Side-chain substitutions in a minibinder against a lipoprotein

The target was a lipoprotein from Gammaproteobacteria.

Target sequence: MKNNLKFLLLLLMTSAVQANSVNGVPSFAVECPGKILVQADQDGPVMINGKEAETKAINDRRFEAKSSGITLSIVLADDDSVVVSSTGKAPNGVCQSVDD

Starting minibinder: LVDMLEDMVDYAERQVGNPDIALKLIEVIIDMILEAEDQTKDEEVKKKLRKLRIRLMKLHMRVLRVKKRLKRRRRNQ

The predicted pose of the binder on its target:
């Protein structure tokens, strides 16, 4: 049962990375280029590959989320559709919805 | 390696009642899965690792909803 001990040790060594909840962030789950899984619940926070991202509102319909050198552009269209794309130094491109 | 990561995901799924613990587990396991996906050349292993990432993403959303509900209950008490 040594694997359970490793899990406990990993828990203790986990660094706390803090990200902000941002009003207006839509609920979504997408996969971006470079094996990047991004998800959010309504009003955030935005999670990038399991880490809370630093998120800010550009305006009422545009948000920017950053974590681990990855920058995401999150756009909420007037018809309630959500477009997520990756930008910055990571692989860039439009993200695809997961489990549609 | 995949068997170890599956066991870690199973453990994290049992920790939904402790959202702070589950969130930390999910972060660590996803990082490990991403590393393994980058290093392996076996397509069957990559498929299993991607399925594990999707399982963790779904678990993550569940844990965040539990955490938000617990925070709101504390403020309302």
């Amino acid at each position: 049962m040594k694997n359970n001990l490793k899990f406990l040790l990993l828990l203790l060594m986990t660094s706390a990375v803090q990200a902000n909840s941002v009003n207006g962030v839509p609920s979504f789950a997408v996969e971006c280029p470079g094996k990047i899984l991004v998800q959010a619940d309504q009003d955030g926070p935005v999670m990038i590959n399991g880490k809370e991202a630093e998120t800010k509102a550009i305006n009422d319909r545009r948000f920017e989320a950053k974590s681990s050198g990855i920058t995401l552009s999150i756009v909420l269209a007037d018809d309630d559709s959500v477009v997520v794309s990756s930008t910055g130094k990571a692989p860039n491109g439009v993200c695809q919805s997961v489990d549609d | 390696l995949v068997d170890m990561l599956e066991d870690m995901v199973d453990y994290a799924e049992r920790q939904v009642g402790n959202p702070d613990i589950a969130l930390k587990l999910i972060e660590v396991i996803i990082d490990m899965i991403l590393e393994a996906e980058d290093q392996t050349k076996d397509e069957e292993v990559k498929k299993k690792l991607r399925k594990l990432r999707i399982r963790l993403m779904k678990l993550h959303m569940r844990v965040l909803r539990v955490k938000k509900r617990l925070k709101r209950r504390r403020r309302n008490q």

All structures and effects on binding described here were predicted by computation, and none was measured.

Introducing E37W into helix 2 of the binder lowered its predicted affinity. Neither the starting design nor this mutant could be placed reliably on the target, so no contacts explained the result. The starting design remained the template, the best design so far and the parent of the next mutant.

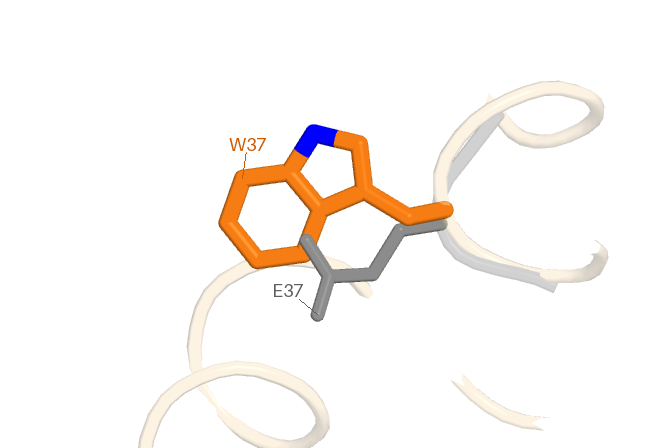
E37W with no target residue near enough to draw, in close-up colours of gray for the old side chain, orange for the new and blue for any target residues. Dashes in these pictures mark polar contacts in a single prediction; the description keeps to bonds found in a majority of the models.

For K58F, in helix 3, the prediction was better binding. The binder now took up a defined position, with Phe58 lying against Ala29 in a target strand and Val98, Asp99 and Asp100 in a target loop. A rigid, nonpolar ring probably anchored this patch in a way that the flexible, charged lysine could not. The mutant became the template.

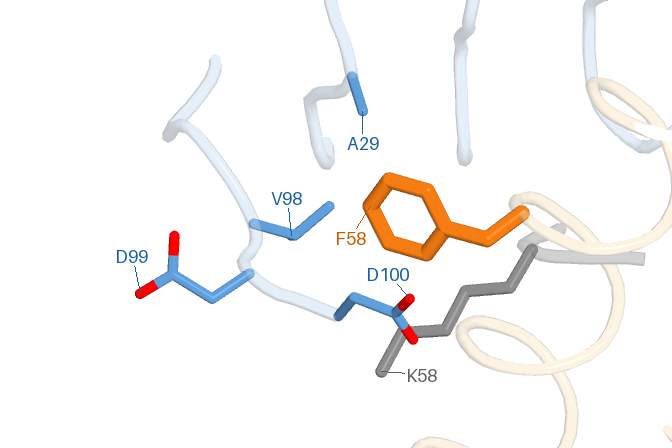
K58F with target Ala29, Val98, Asp99 and Asp100.

With H60M, also in helix 3, modelled binding held roughly steady. His60 had touched target Gly50; methionine reached Gln39 and Met47 as well, and binder Met57 gained a backbone hydrogen bond to target Gln39. The added contacts brought no clear benefit, and the template kept histidine.

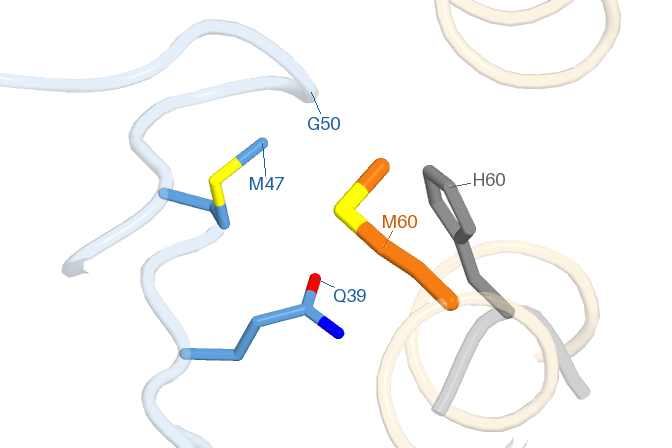
H60M with target Gln39, Met47 and Gly50.

Introducing M61K into helix 3 raised the predicted affinity. Methionine had simply rested on target Gln39. Lysine preserved that contact, formed a salt bridge with target Asp41, and donated hydrogen bonds to Ser27 and the backbone of Phe28 and Ala40. Binder Lys68 also gained a hydrogen bond to the backbone of target Gln42. The site apparently suited a long aliphatic stem whose positive tip could reach a cluster of oxygen atoms. The substitution was carried forward.

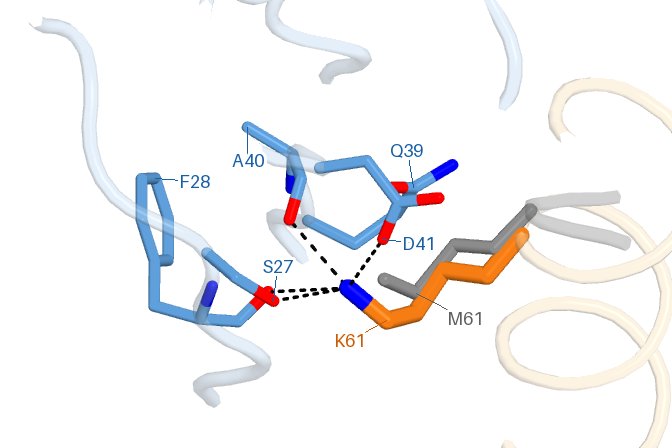
M61K with target Ser27, Phe28, Gln39, Ala40 and Asp41.

For R53I, in helix 3, the computed verdict was far worse. Arg53 had hydrogen-bonded to the backbone of target Lys35 and lain against Leu37, whereas the mutant had no dependable binding position. Short, branched isoleucine has no side-chain donor and presumably could not replace this link to the target strand. Arginine was retained.

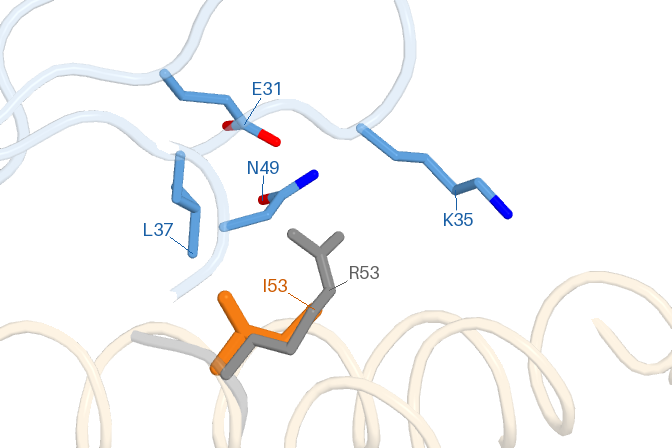
R53I superposed on the template's pose, with target Glu31, Lys35, Leu37 and Asn49.

With L64M, further along helix 3, predicted binding deteriorated. Leucine had packed against target Met47, while methionine only grazed Asp41 and Pro45. The salt bridges from binder Asp38 to target Lys35 and from binder Arg65 to target Asp41 disappeared, as did the contact of His60 with target Gly50, and binder Lys46 came near the like charge of Lys35. Leucine's compact shape may have helped seat the whole helix, and it stayed in the template.

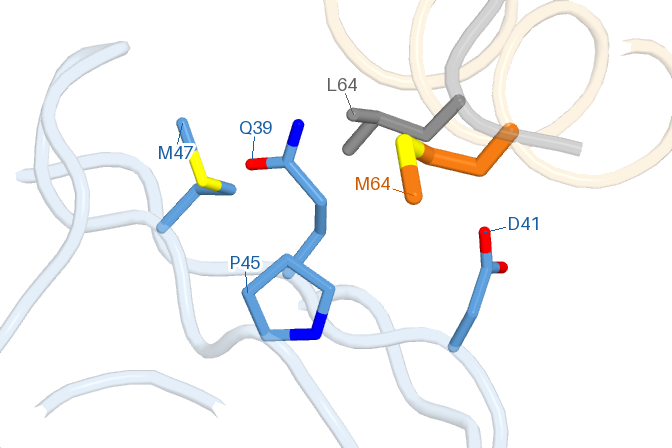
L64M with target Gln39, Asp41, Pro45 and Met47.

Placing I30T in helix 2 reduced the expected affinity. Ile30 had rested against Asn49 in a target loop, which threonine scarcely reached. The smaller, more polar side chain probably offered too little packing surface, and the mutant was set aside.

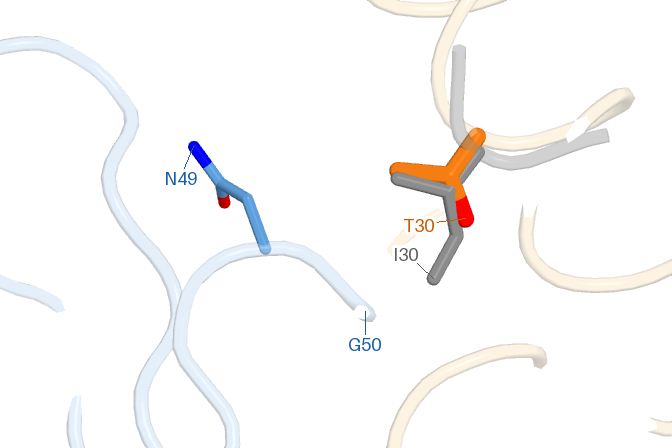
I30T with target Asn49 and Gly50.

For R53F, the prediction was much poorer binding. With the arginine that had engaged target Lys35 and Leu37 gone, the complex again lacked a reliable arrangement. Phenylalanine is larger than isoleucine but equally unable to supply the hydrogen bond, suggesting that nonpolar bulk was not enough here. The template was unchanged.

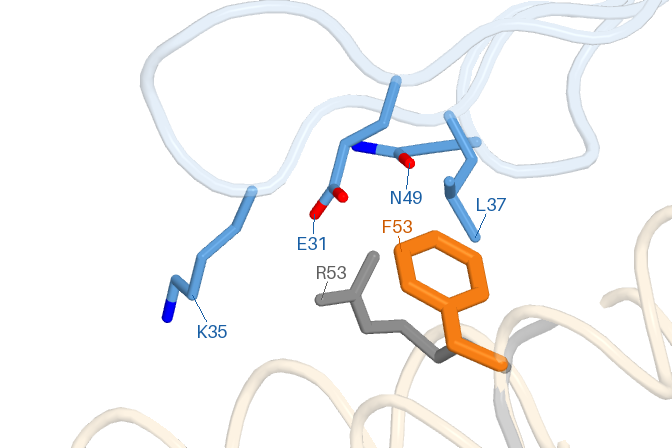
R53F superposed on the template's pose, with target Glu31, Lys35, Leu37 and Asn49.

With F58H, modelled binding fell far below that of the template. Phe58 had covered target Ala29 and the loop from Val98 to Asp100, but the mutant could not be positioned with confidence. Although aromatic, histidine is smaller and more polar, and was probably a poor partner for alanine and valine. Phenylalanine was kept.

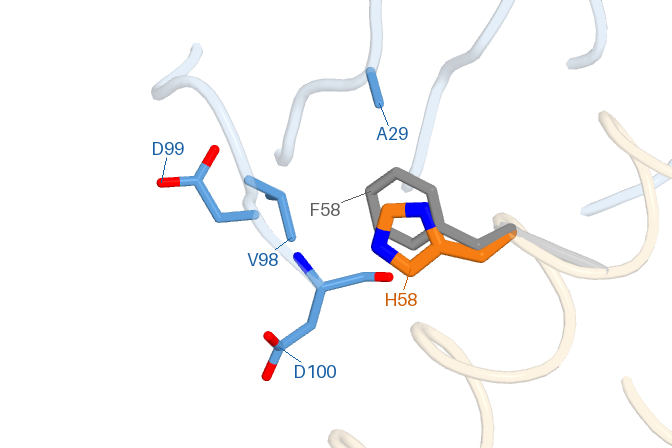
F58H superposed on the template's pose, with target Ala29, Val98, Asp99 and Asp100.

Introducing E37D into helix 2 sharply lowered the predicted affinity. Glu37 had packed against target Lys35, and aspartate kept this contact and even added a salt bridge to it. Elsewhere, however, binder Asp31 lost its salt bridge with target Lys51, Phe58 lost touch with target Val98, and binder Lys46 approached the positive Lys35. Pairing through the shorter side chain may have shifted the binder at the expense of more valuable contacts. The substitution was dropped.

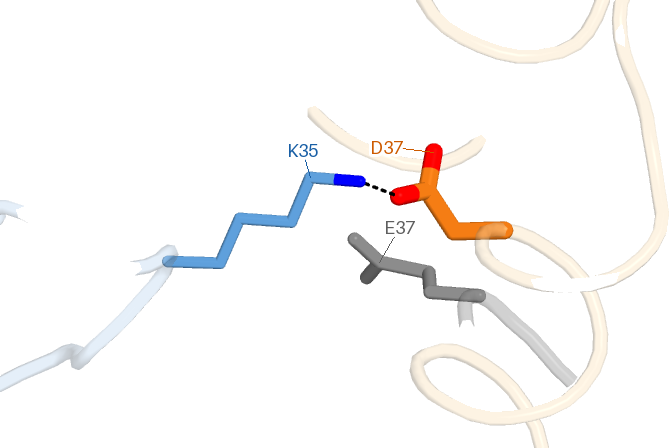
E37D with target Lys35.

For F58L, the computed result was far worse. Where phenylalanine had spanned target Ala29, Val98, Asp99 and Asp100, leucine made no consistent contact. Hydrophobicity alone thus seemed insufficient without the reach and flat face of the ring. The template kept Phe58.

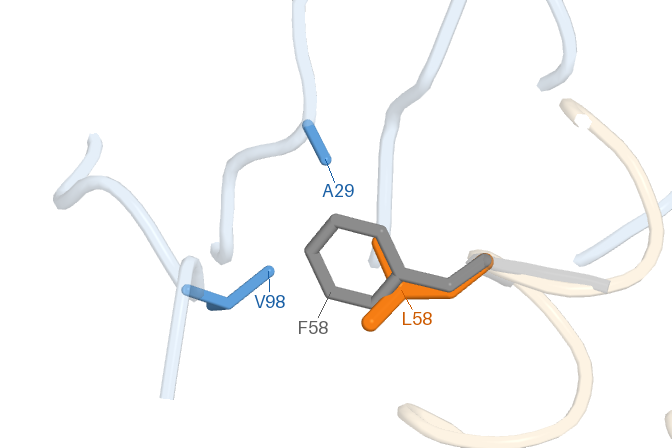
F58L, with the template superposed on the mutant's pose, beside target Ala29 and Val98.

With R50F, in helix 3, predicted binding improved over the template. Arg50 had formed a salt bridge with target Glu31; phenylalanine instead packed against Glu31, Lys35 and Leu37. Binder Arg53 gained a hydrogen bond to target Asn49, while Ile30 lost its contact with that residue and binder Asp38 lost its salt bridge with Lys35. Glutamate and lysine have nonpolar stems, and covering these together with Leu37 plausibly outweighed the lost ion pairs. This mutant became the template.

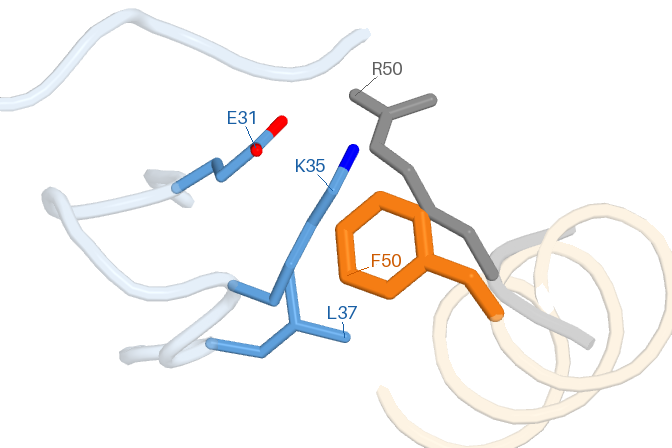
R50F with target Glu31, Lys35 and Leu37.

Introducing F58H into this new template again greatly lowered the expected affinity. The packing on target Ala29 and Val98 to Asp100 gave way to an uncertain placement of the whole binder. Phe50 apparently could not compensate for the loss of Phe58, and the mutant was discarded.

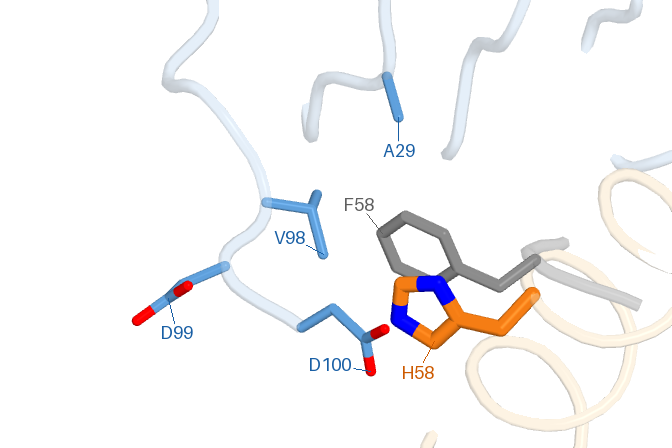
F58H in the Phe50 template, with target Ala29, Val98, Asp99 and Asp100.

For R53E, the prediction was far weaker binding. Arg53 by now linked the target's Lys35 backbone, Leu37 and Asn49, whereas the mutant found no well-defined position. Glutamate is polar but cannot donate a hydrogen bond to a backbone carbonyl, a limitation shared with isoleucine and phenylalanine that may explain all three results. Arginine stayed.

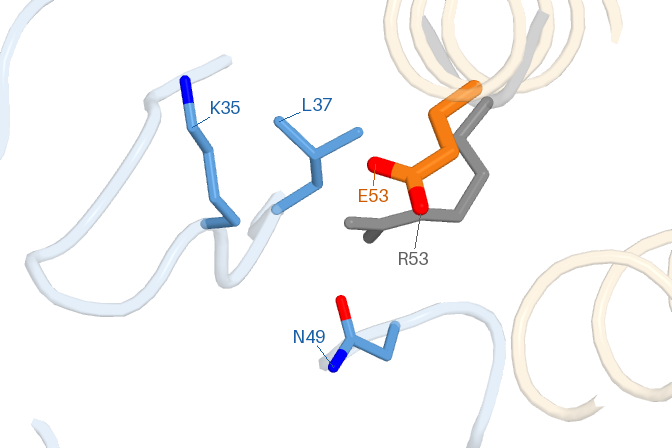
R53E superposed on the template's pose, with target Lys35, Leu37 and Asn49.

With F58Y, computed binding deteriorated severely. Tyrosine still lay against target Ala29, Val98 and Asp100 and added a hydrogen bond to the Val98 backbone, losing only the contact with Asp99. These contacts did not account for so large a decline, though the hydroxyl may have been costly to strip of water or to accommodate. The template was left as it was.

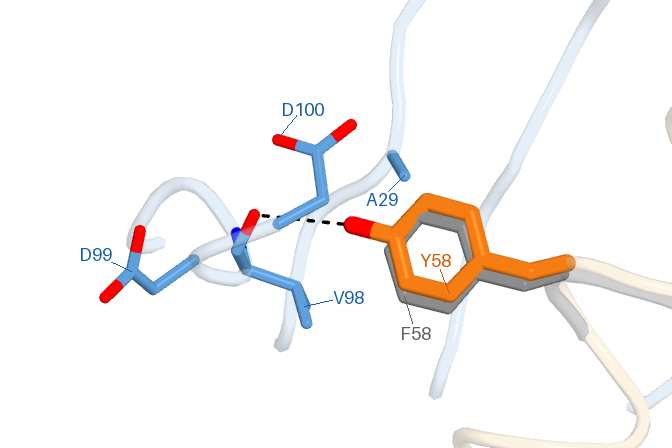
F58Y with target Ala29, Val98, Asp99 and Asp100.

Introducing H60Q into helix 3 raised the predicted affinity. In this template histidine had touched target Met47 and Gly50. Glutamine kept both contacts and added hydrogen bonds to target Gln39 and the Gly50 backbone, while binder Met57 and Lys61 gained packing on target Val38 and Asp41, respectively. Methionine had reached Gln39, Met47 and Gly50 to no advantage, albeit in an earlier template, so the amide's hydrogen bonds probably made the difference. The substitution was kept.

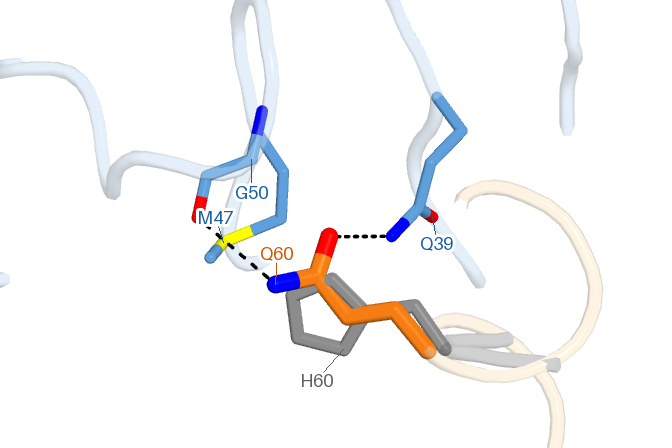
H60Q with target Gln39, Met47 and Gly50.

The best design overall combined R50F, K58F, H60Q and M61K, all in helix 3. It had a confidently modelled interface and was predicted to bind far better than the starting design.

Final minibinder: LVDMLEDMVDYAERQVGNPDIALKLIEVIIDMILEAEDQTKDEEVKKKLFKLRIRLMFLQKRVLRVKKRLKRRRRNQ

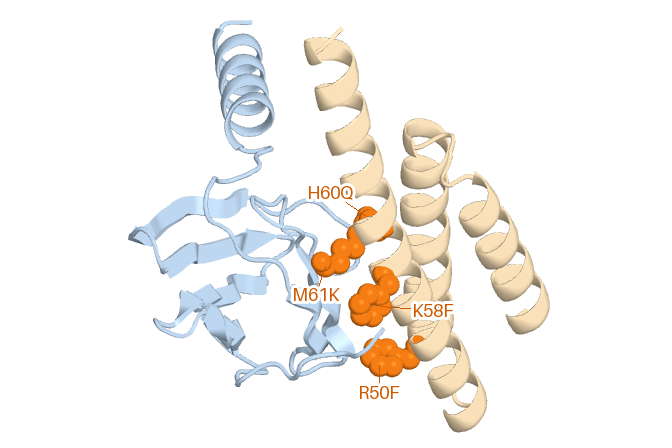
The whole final complex, with the target in pale blue, the binder in pale orange and the side chains that differ from the start as orange spheres.

Against this target, the predictions favored a helix that combined nonpolar packing with hydrogen bonds to the target backbone. They favored phenylalanine at binder position 58, over target Ala29 and Val98 to Asp100, and at position 50, over Glu31, Lys35 and Leu37. Between these rings, binder Ile54 and Met57 covered target Leu37 and Val98, although neither was varied. The preferred polar residues were long hydrogen-bond donors: arginine at 53 for the target's Lys35 backbone and Asn49, glutamine at 60 for Gln39 and Gly50, and lysine at 61 for Ser27, Ala40 and Asp41. Leucine at 64 suited target Met47. Around this core, and untested by substitution, binder Glu27 and Asp31 paired with target Lys51, Leu34 rested on target Asn49, Arg65 paired with target Asp41, and Lys68 bonded to the target backbone at Gln42 and Gly44.

The predictions strongly disfavored every replacement tried for Arg53 or Phe58, even one as similar as tyrosine for phenylalanine, and likewise the shortening of binder Glu37 to aspartate. Less severely, they disfavored tryptophan at 37, threonine at 30 and methionine at 64. A new salt bridge or hydrogen bond did not by itself ensure better predicted binding, and the substitutions favored after Phe58 was in place all left its packing intact.